# Mutating a minibinder against elongation factor Tu

The target is elongation factor Tu from Bacteroidota, possibly a single domain of it.

Target sequence: MMNIHKVIKNNELYLYQNGILIYKKWLATGESKVFDLMAYNKYTLVSFNEIEYENSNSLILVQAELELKPTNDGGRKSGIISGFRPNHVFEYKQNQMLQTFIGDINFSEWPTIEPGEKKNVKVRFLDFPLLHPYLNLGQVWHIHEGERVIGKAKILAFYDSDKEREQFPSKSIDQL

Starting binder: MRLLYTLSAVEKDGKYYLDIIEKNLDTDEEKEYRYKLSDAQADLAVGFFDANGVTSISNYREV

Predicted structure:
Amino acid sequence: MMNIHKVIKNNELYLYQNGILIYKKWLATGESKVFDLMAYNKYTLVSFNEIEYENSNSLILVQAELELKPTNDGGRKSGIISGFRPNHVFEYKQNQMLQTFIGDINFSEWPTIEPGEKKNVKVRFLDFPLLHPYLNLGQVWHIHEGERVIGKAKILAFYDSDKEREQFPSKSIDQL
Amino acid sequence: MRLLYTLSAVEKDGKYYLDIIEKNLDTDEEKEYRYKLSDAQADLAVGFFDANGVTSISNYREV
Repeated sequence: MMNIHKVIKNNELYLYQNGILIYKKWLATGESKVFDLMAYNKYTLVSFNEIEYENSNSLILVQAELELKPTNDGGRKSGIISGFRPNHVFEYKQNQMLQTFIGDINFSEWPTIEPGEKKNVKVRFLDFPLLHPYLNLGQVWHIHEGERVIGKAKILAFYDSDKEREQFPSKSIDQL
Repeated sequence: MRLLYTLSAVEKDGKYYLDIIEKNLDTDEEKEYRYKLSDAQADLAVGFFDANGVTSISNYREV
């Protein structure tokens, strides 16, 4: 079993296999470089064969500007609370939402974010190789409940991996 | 080549996994993969499926 370890630091994403760098992405520009094509292909779902390996145990943490669609424009009837887990969609194919990524939306500054509001939030994504092409500063994506678009978001910053586990609490300080 | 990935979270023997079915839509061949999830990843994935009332999600890719 081979260990793949992912690190995000200073707007750069690194993938290591057994301590050896195999892939790097510059998150500010979207450029990337593959250092070991065979190892990288085994990591990506496109090249996966019937191989079981241990995934990185880190999440991808971003600061994002979230804008919820107003209720009158087809958005939610009610606000969201911290920990909200909508569908995250970066790309559409034809007339279908063929892409859903796993993540939750976290904030502590307000008890809710209401339809029509725009707020800076923290988003945790489950790390998944197909997500990586969208990990760019300024990347915009849509928030869905089922097929319904309820908002959009934009990546403002990436949190360093080794520090984010300490600083991404599920509880709001406003829970008082 | 048109690939459809179906992702689901599975619990077995107190451990959580992300199961992935890769279907080649041009040939109908399927391959299965299983990734062990950390506690943080499992909490996020299981909570996501519960909150959305679904057992799987799909991702599409052309190569």

All structures and binding outcomes here are computed predictions, judged by a model's score for the interface rather than by measurement.

## Round 1: I20->V/Q41->E

Binder I20, on strand 2, rests against target L45 and F128. Helix residue Q41 contacts target N57, L59 and L126 and hydrogen-bonds to the S56 backbone. What does I20->V/Q41->E do?

It outperforms the start in silico and becomes the template, the design that further mutations build on. V20 keeps only F128 and E41 loses the hydrogen bond, but binder K36 gains a salt bridge to target E54, which may compensate. Neither mutation can be credited alone.

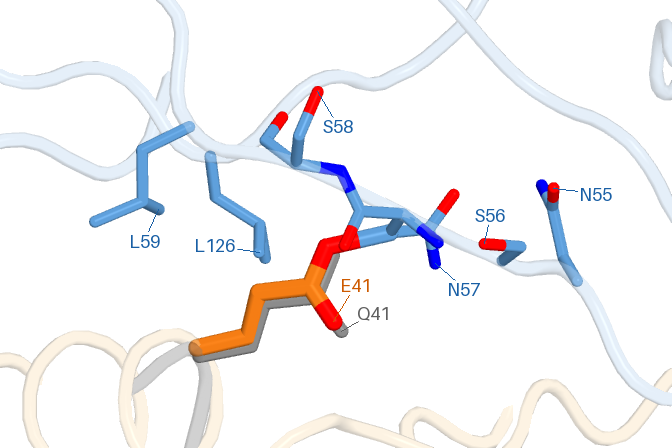
Q41->E, old side chain gray and new orange, with target S56, N57, L59 and L126 in blue. These views use one predicted model apiece and draw its polar contacts as dashes; the description keeps to bonds found in a majority of the models.

## Round 2: Y35->V/G47->E

On strand 3, Y35 lies against target Y53, while helix residue G47 grazes target R85. How does Y35->V/G47->E compare?

It is inferior by the score. V35 retains Y53 and E47 forms a salt bridge with R85, but binder D43 loses its own bridge to R85, as does K36 to target E54. The new carboxylate may simply compete with an existing one.

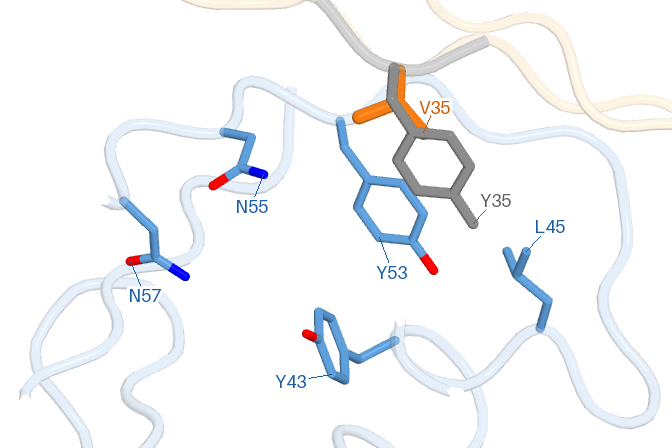
Y35->V beside target Y53 and N55.

## Round 3: Y5->W/Y35->T

Y5, on strand 1, touches target L130, and Y35 meets target Y53. What follows from Y5->W/Y35->T?

The pair underperforms in silico. W5 adds target F48 and F128 and T35 keeps Y53, but the binder's K36 bridge disappears. Both rounds that shrink position 35 lose ground, hinting that its ring matters, though neither isolates it.

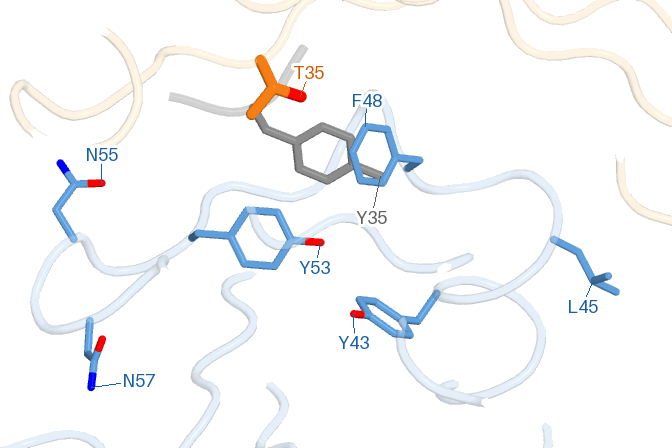
Y35->T with target F48, Y53 and N55.

## Round 4: E41->D/N59->D

E41 lies against target N57, L59 and L126. On strand 4, N59 contacts target Q99, F101 and L130 and hydrogen-bonds to the T100 backbone. How do two aspartates fare?

They are far inferior by the score, and the binder cannot be placed reliably. With no contacts to inspect, one guess is that charge is costly beside the nonpolar F101 and L130.

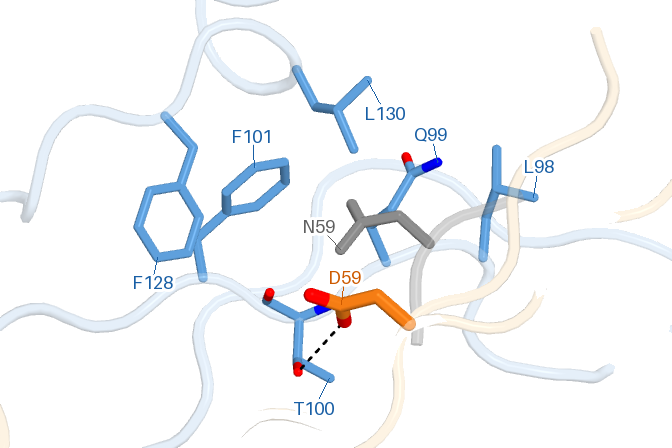
N59->D among target Q99, T100, F101 and L130.

## Round 5: A40->G/A51->L

Helix residues A40 and A51 only skim target L59 and R85, respectively. What comes of A40->G/A51->L?

This design underperforms badly in silico. L51 now leans on R85 and G40 stays marginal, while binder N59 loses target F101 and L130. Glycine's flexibility may weaken the helix.

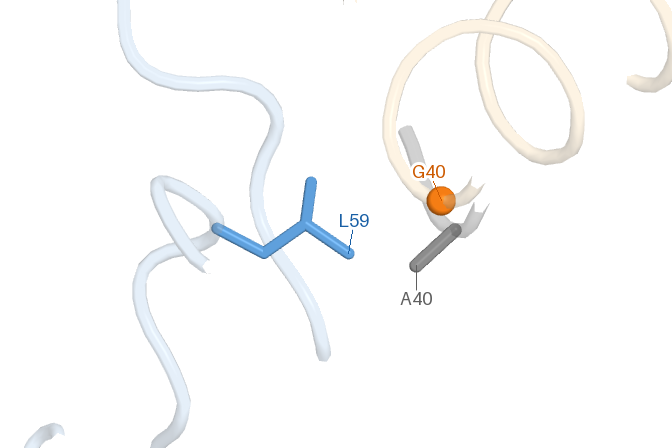
A40->G next to target L59.

## Round 6: V20->T/E41->W

V20 contacts target F128, and E41 sits by target N57, L59 and L126. What is the effect of V20->T/E41->W?

By the score it is much inferior, and no dependable binding arrangement emerges. A hydroxyl may suit F128 poorly, or the bulky indole may crowd its neighbours, but both explanations are conjecture.

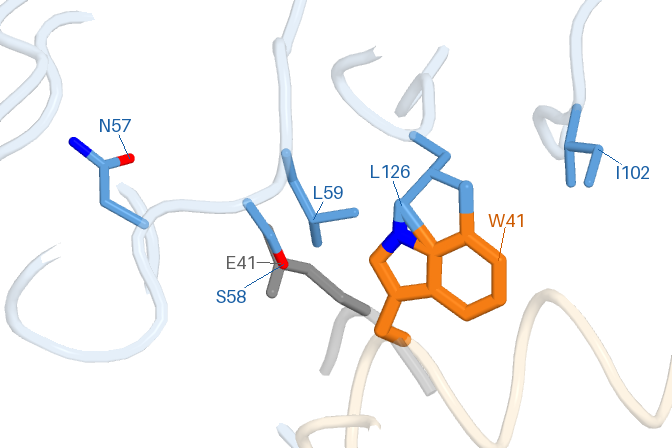
E41->W with target N57, L59 and L126.

## Round 7: E22->L/E62->N

E22, on strand 2, brushes target L45, while E62, on strand 4, has no lasting target partner. Does removing their charges with E22->L/E62->N matter?

It does: the variant greatly underperforms in silico. L22 settles against target L45 and F48, yet the binder's K36 bridge goes, L44 loses target L59, and N59 loses target F101. Those losses may outweigh the local gain.

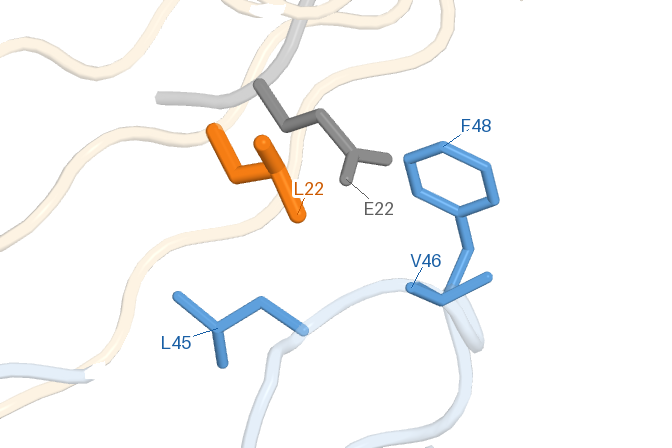
E22->L near target L45, V46 and F48.

## Round 8: F48->M/F49->M

In the binder's helix, F48 contacts target R85, N87 and I102, and F49 also meets I102. What happens when both become methionine?

The result is far inferior by the score. M48 keeps the same partners, but M49 hardly reaches I102. Flexible chains probably cover this surface less well than rigid rings.

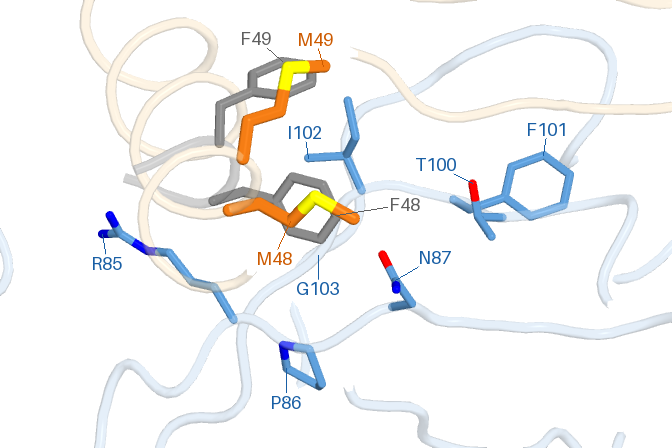
F48->M/F49->M facing target R85, N87 and I102.

## Round 9: L18->I/R34->M

L18, on strand 2, rests on target L126; R34, on strand 3, grazes target E52 and Y53. Where does L18->I/R34->M land?

In silico it underperforms by a wide margin. I18 keeps L126, M34 skims target I51, and binder Y33 loses target L45. These modest changes do not explain so large a drop.

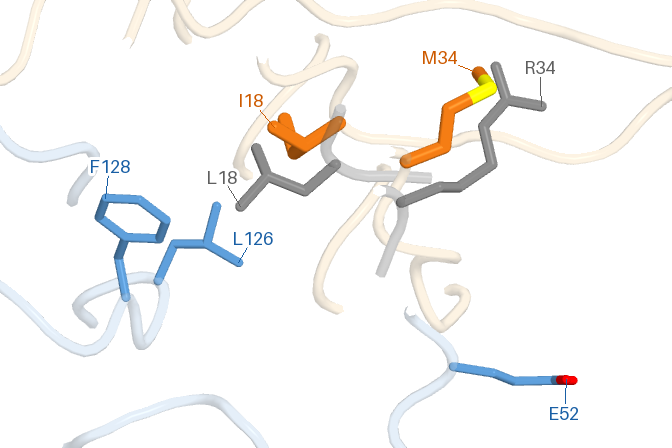
L18->I/R34->M with target E52, L126 and F128.

## Round 10: Y33->F/A45->F

Y33, on strand 3, lies against target L45 and F48, and helix residue A45 lightly touches target I102 and L126. How do two phenylalanines compare?

They are greatly inferior by the score, leaving the binder's placement uncertain. Position 45 may lack room for a ring, although the lost hydroxyl at 33 could also matter.

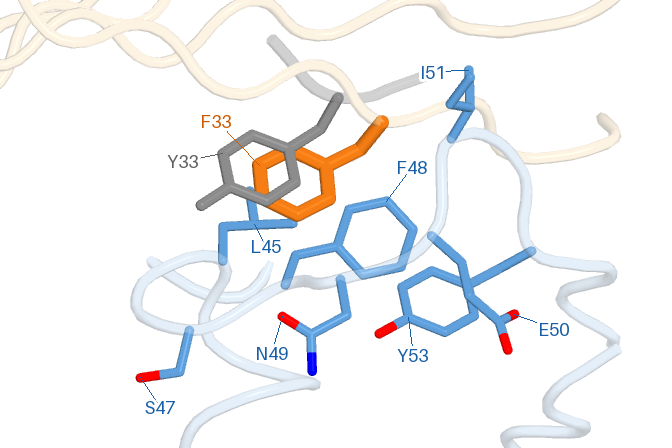
Y33->F beside target L45, F48 and N49.

## Round 11: S38->N/N59->Y

Loop residue S38 brushes target N57. N59 bonds to the target's T100 backbone amid Q99, F101 and L130. What does S38->N/N59->Y bring?

The design is superior by the score and becomes the template. Y59 keeps the hydrogen bond and contacts target T100, F101, F128 and L130, while binder F48 gains T100 and F101. Since N38 remains peripheral, better filling of this hydrophobic patch is the likelier cause.

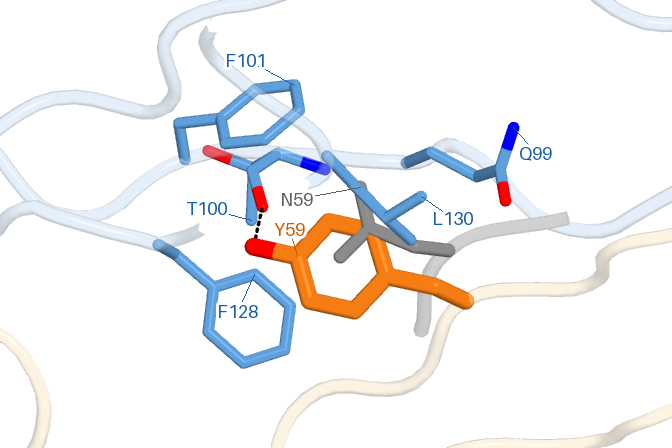
N59->Y among target T100, F101, F128 and L130.

## Round 12: V20->M/Y59->W

V20 now only skims target F48 and F128, while Y59 spans target T100, F101, F128 and L130. What if both grow, through V20->M/Y59->W?

The variant underperforms heavily in silico. The binder shifts, W59 rests only on target Q99, M20 grazes F128, and D43 loses its salt bridge to target R124. Tryptophan is plausibly too large for the patch.

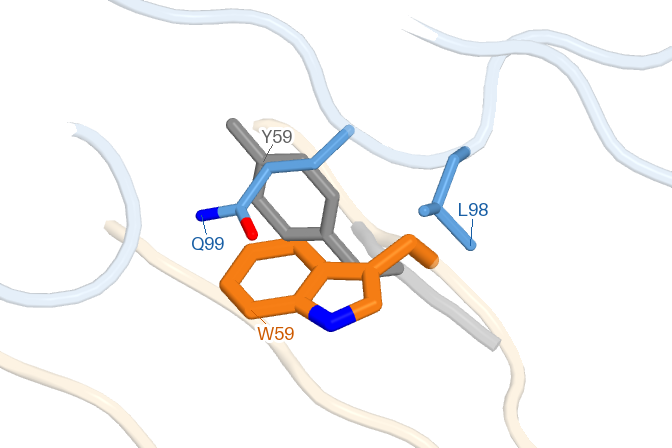
Y59->W near target L98 and Q99, with the old binder overlaid on the new pose.

## Round 13: F48->Y/Y59->L

Binder F48 touches target R85, T100, F101 and I102, and Y59 bonds to the T100 backbone beside the hydrophobic patch. How does F48->Y/Y59->L fare?

It outperforms the template in silico and replaces it. Y48 keeps I102 and hydrogen-bonds to target N87. Binder L59 gives up the backbone bond but contacts target Q99, F101, F128 and L130, while binder Y5 and V20 close onto F128. The added hydroxyl, a neater fit by leucine, or both may be responsible.

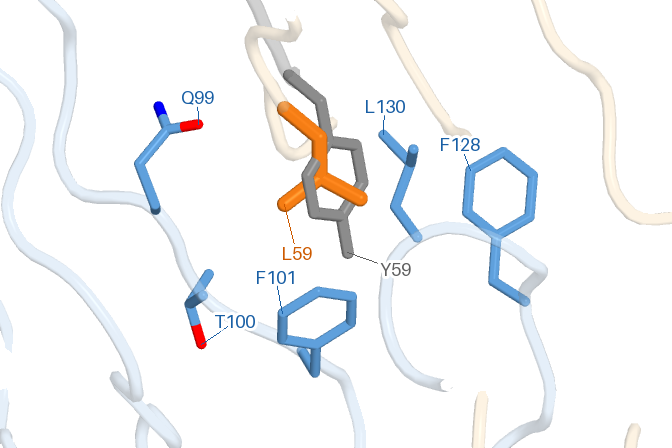
Y59->L with target Q99, F101, F128 and L130.

## Round 14: N38->S/D39->P

N38 grazes target N55, and D39, early in the helix, leans on target I173. What changes with N38->S/D39->P?

The two designs are about level by the score, so the template stays. S38 has no steady partner, and P39 merely brushes target I173 and L176. This edge seems tolerant, perhaps because a helix's first turn can accommodate proline.

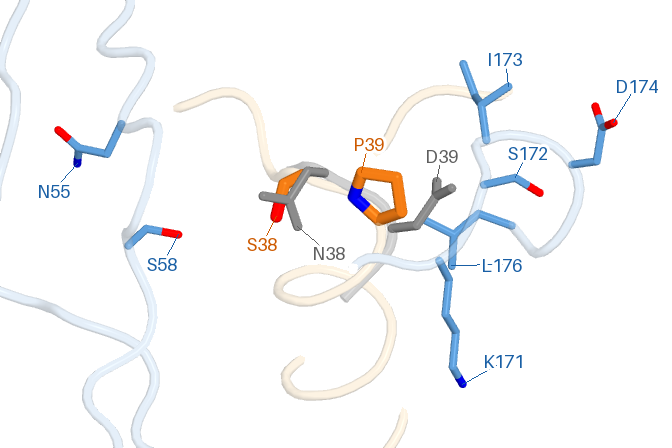
N38->S/D39->P near target N55, I173 and L176.

## Round 15: K36->W/I57->Y

K36, on strand 3, now lightly touches target E52 and Y53; I57, on strand 4, sits against target T100 and I102. What does K36->W/I57->Y yield?

It yields a design far inferior by the score. W36 skims target N55 and Y57 keeps both partners, but binder S58 loses a backbone hydrogen bond to target Q99. Extra bulk at 57 may displace the strand.

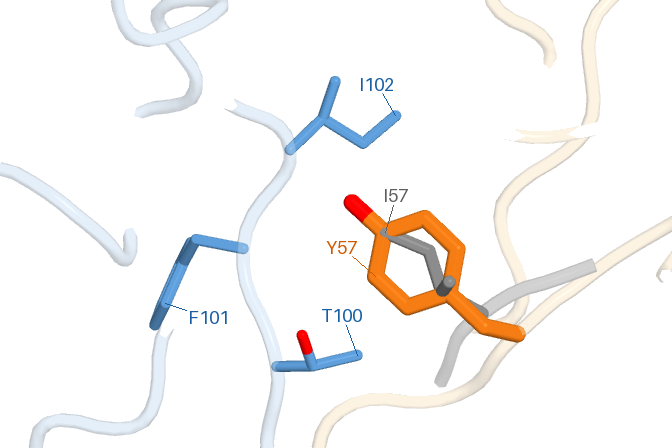
I57->Y against target T100, F101 and I102.

## Round 16: S58->Q/L59->N

On strand 4, S58 touches target M97 and makes a backbone hydrogen bond to Q99, while binder L59 covers target Q99, F101, F128 and L130. How does S58->Q/L59->N compare?

It underperforms in silico. Q58 keeps M97 without the Q99 bond, and N59 regains the bond to target T100 but loses F128 and L130. Together with rounds 11 and 13, this suggests that nonpolar coverage at 59 counts for more than that bond.

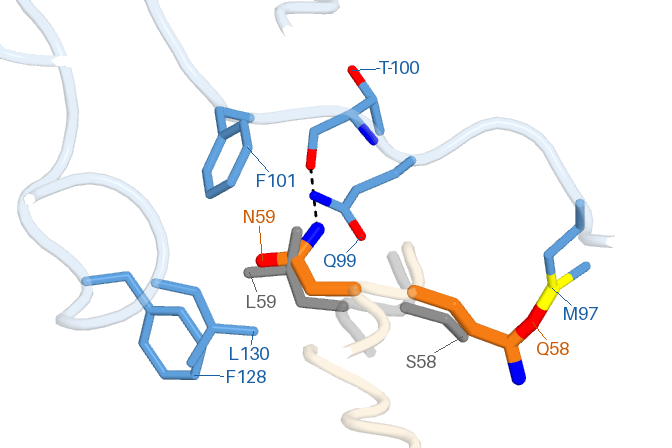
S58->Q/L59->N with target M97, Q99, T100 and F101.

## Round 17: L3->K/L7->Y

On strand 1, L3 brushes target L45 and L7 rests on target F128. What results from L3->K/L7->Y?

The pair is inferior by the score. K3 stays marginal and Y7 keeps F128, but that ring trades binder Y5 and V20 for L18 and I57, and L18 leaves target L126. Tyrosine may disturb an already well-fitted cluster.

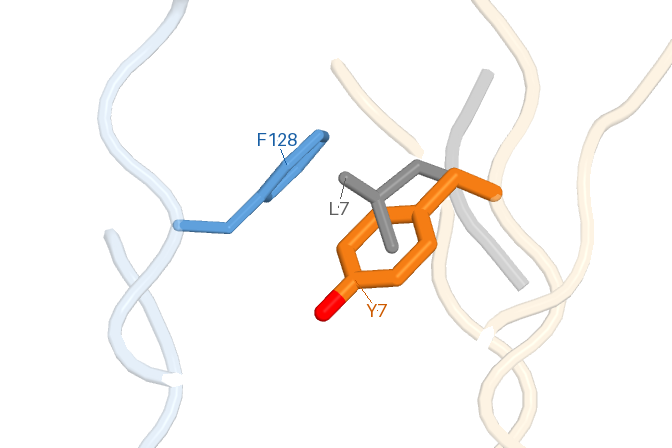
L7->Y beside target F128.

## I20->V/S38->N/Q41->E/F48->Y/N59->L together

The best design is the template from round 13, which also carries mutations from rounds 1 and 11. It is far superior to the start by the score, and its interface is predicted with confidence.

Final binder: MRLLYTLSAVEKDGKYYLDVIEKNLDTDEEKEYRYKLNDAEADLAVGYFDANGVTSISLYREV

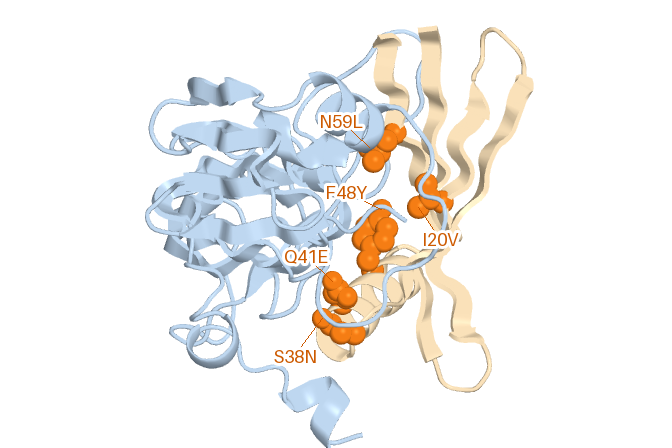
The final complex, target pale blue and binder pale orange, with side chains that differ from the start as orange spheres.

## What this target wants from a binder

The predictions favor closely fitted hydrophobic coverage of target F101, L126, F128 and L130, supplied by binder Y5, L7, L18, V20 and L59. At position 59, leucine or tyrosine appears preferable to asparagine, aspartate or tryptophan. Nearby, binder I57 covers target T100 and I102, while S58 and Y60 secure the strand through backbone hydrogen bonds involving target Q99 and K93.

Along the helix, they favor leucine at 44 across target I102 to D104 and R124 to L126, and aromatic rings at 48 and 49 over I102, with a hydroxyl at 48 reaching target N87. Binder D43 pairs with target R85 and R124, N52 bonds to the R85 backbone, and E41 lies against target L59 and L126.

They disfavor extra bulk at binder positions 7, 41, 45 and 57, small residues at 35, glycine at 40, and a second acid competing for target R85. Because the mutations come in pairs, each of these preferences is an inference. Overall, the predictions favor preserving the fit around target I102 and F128 over adding contacts at the margins.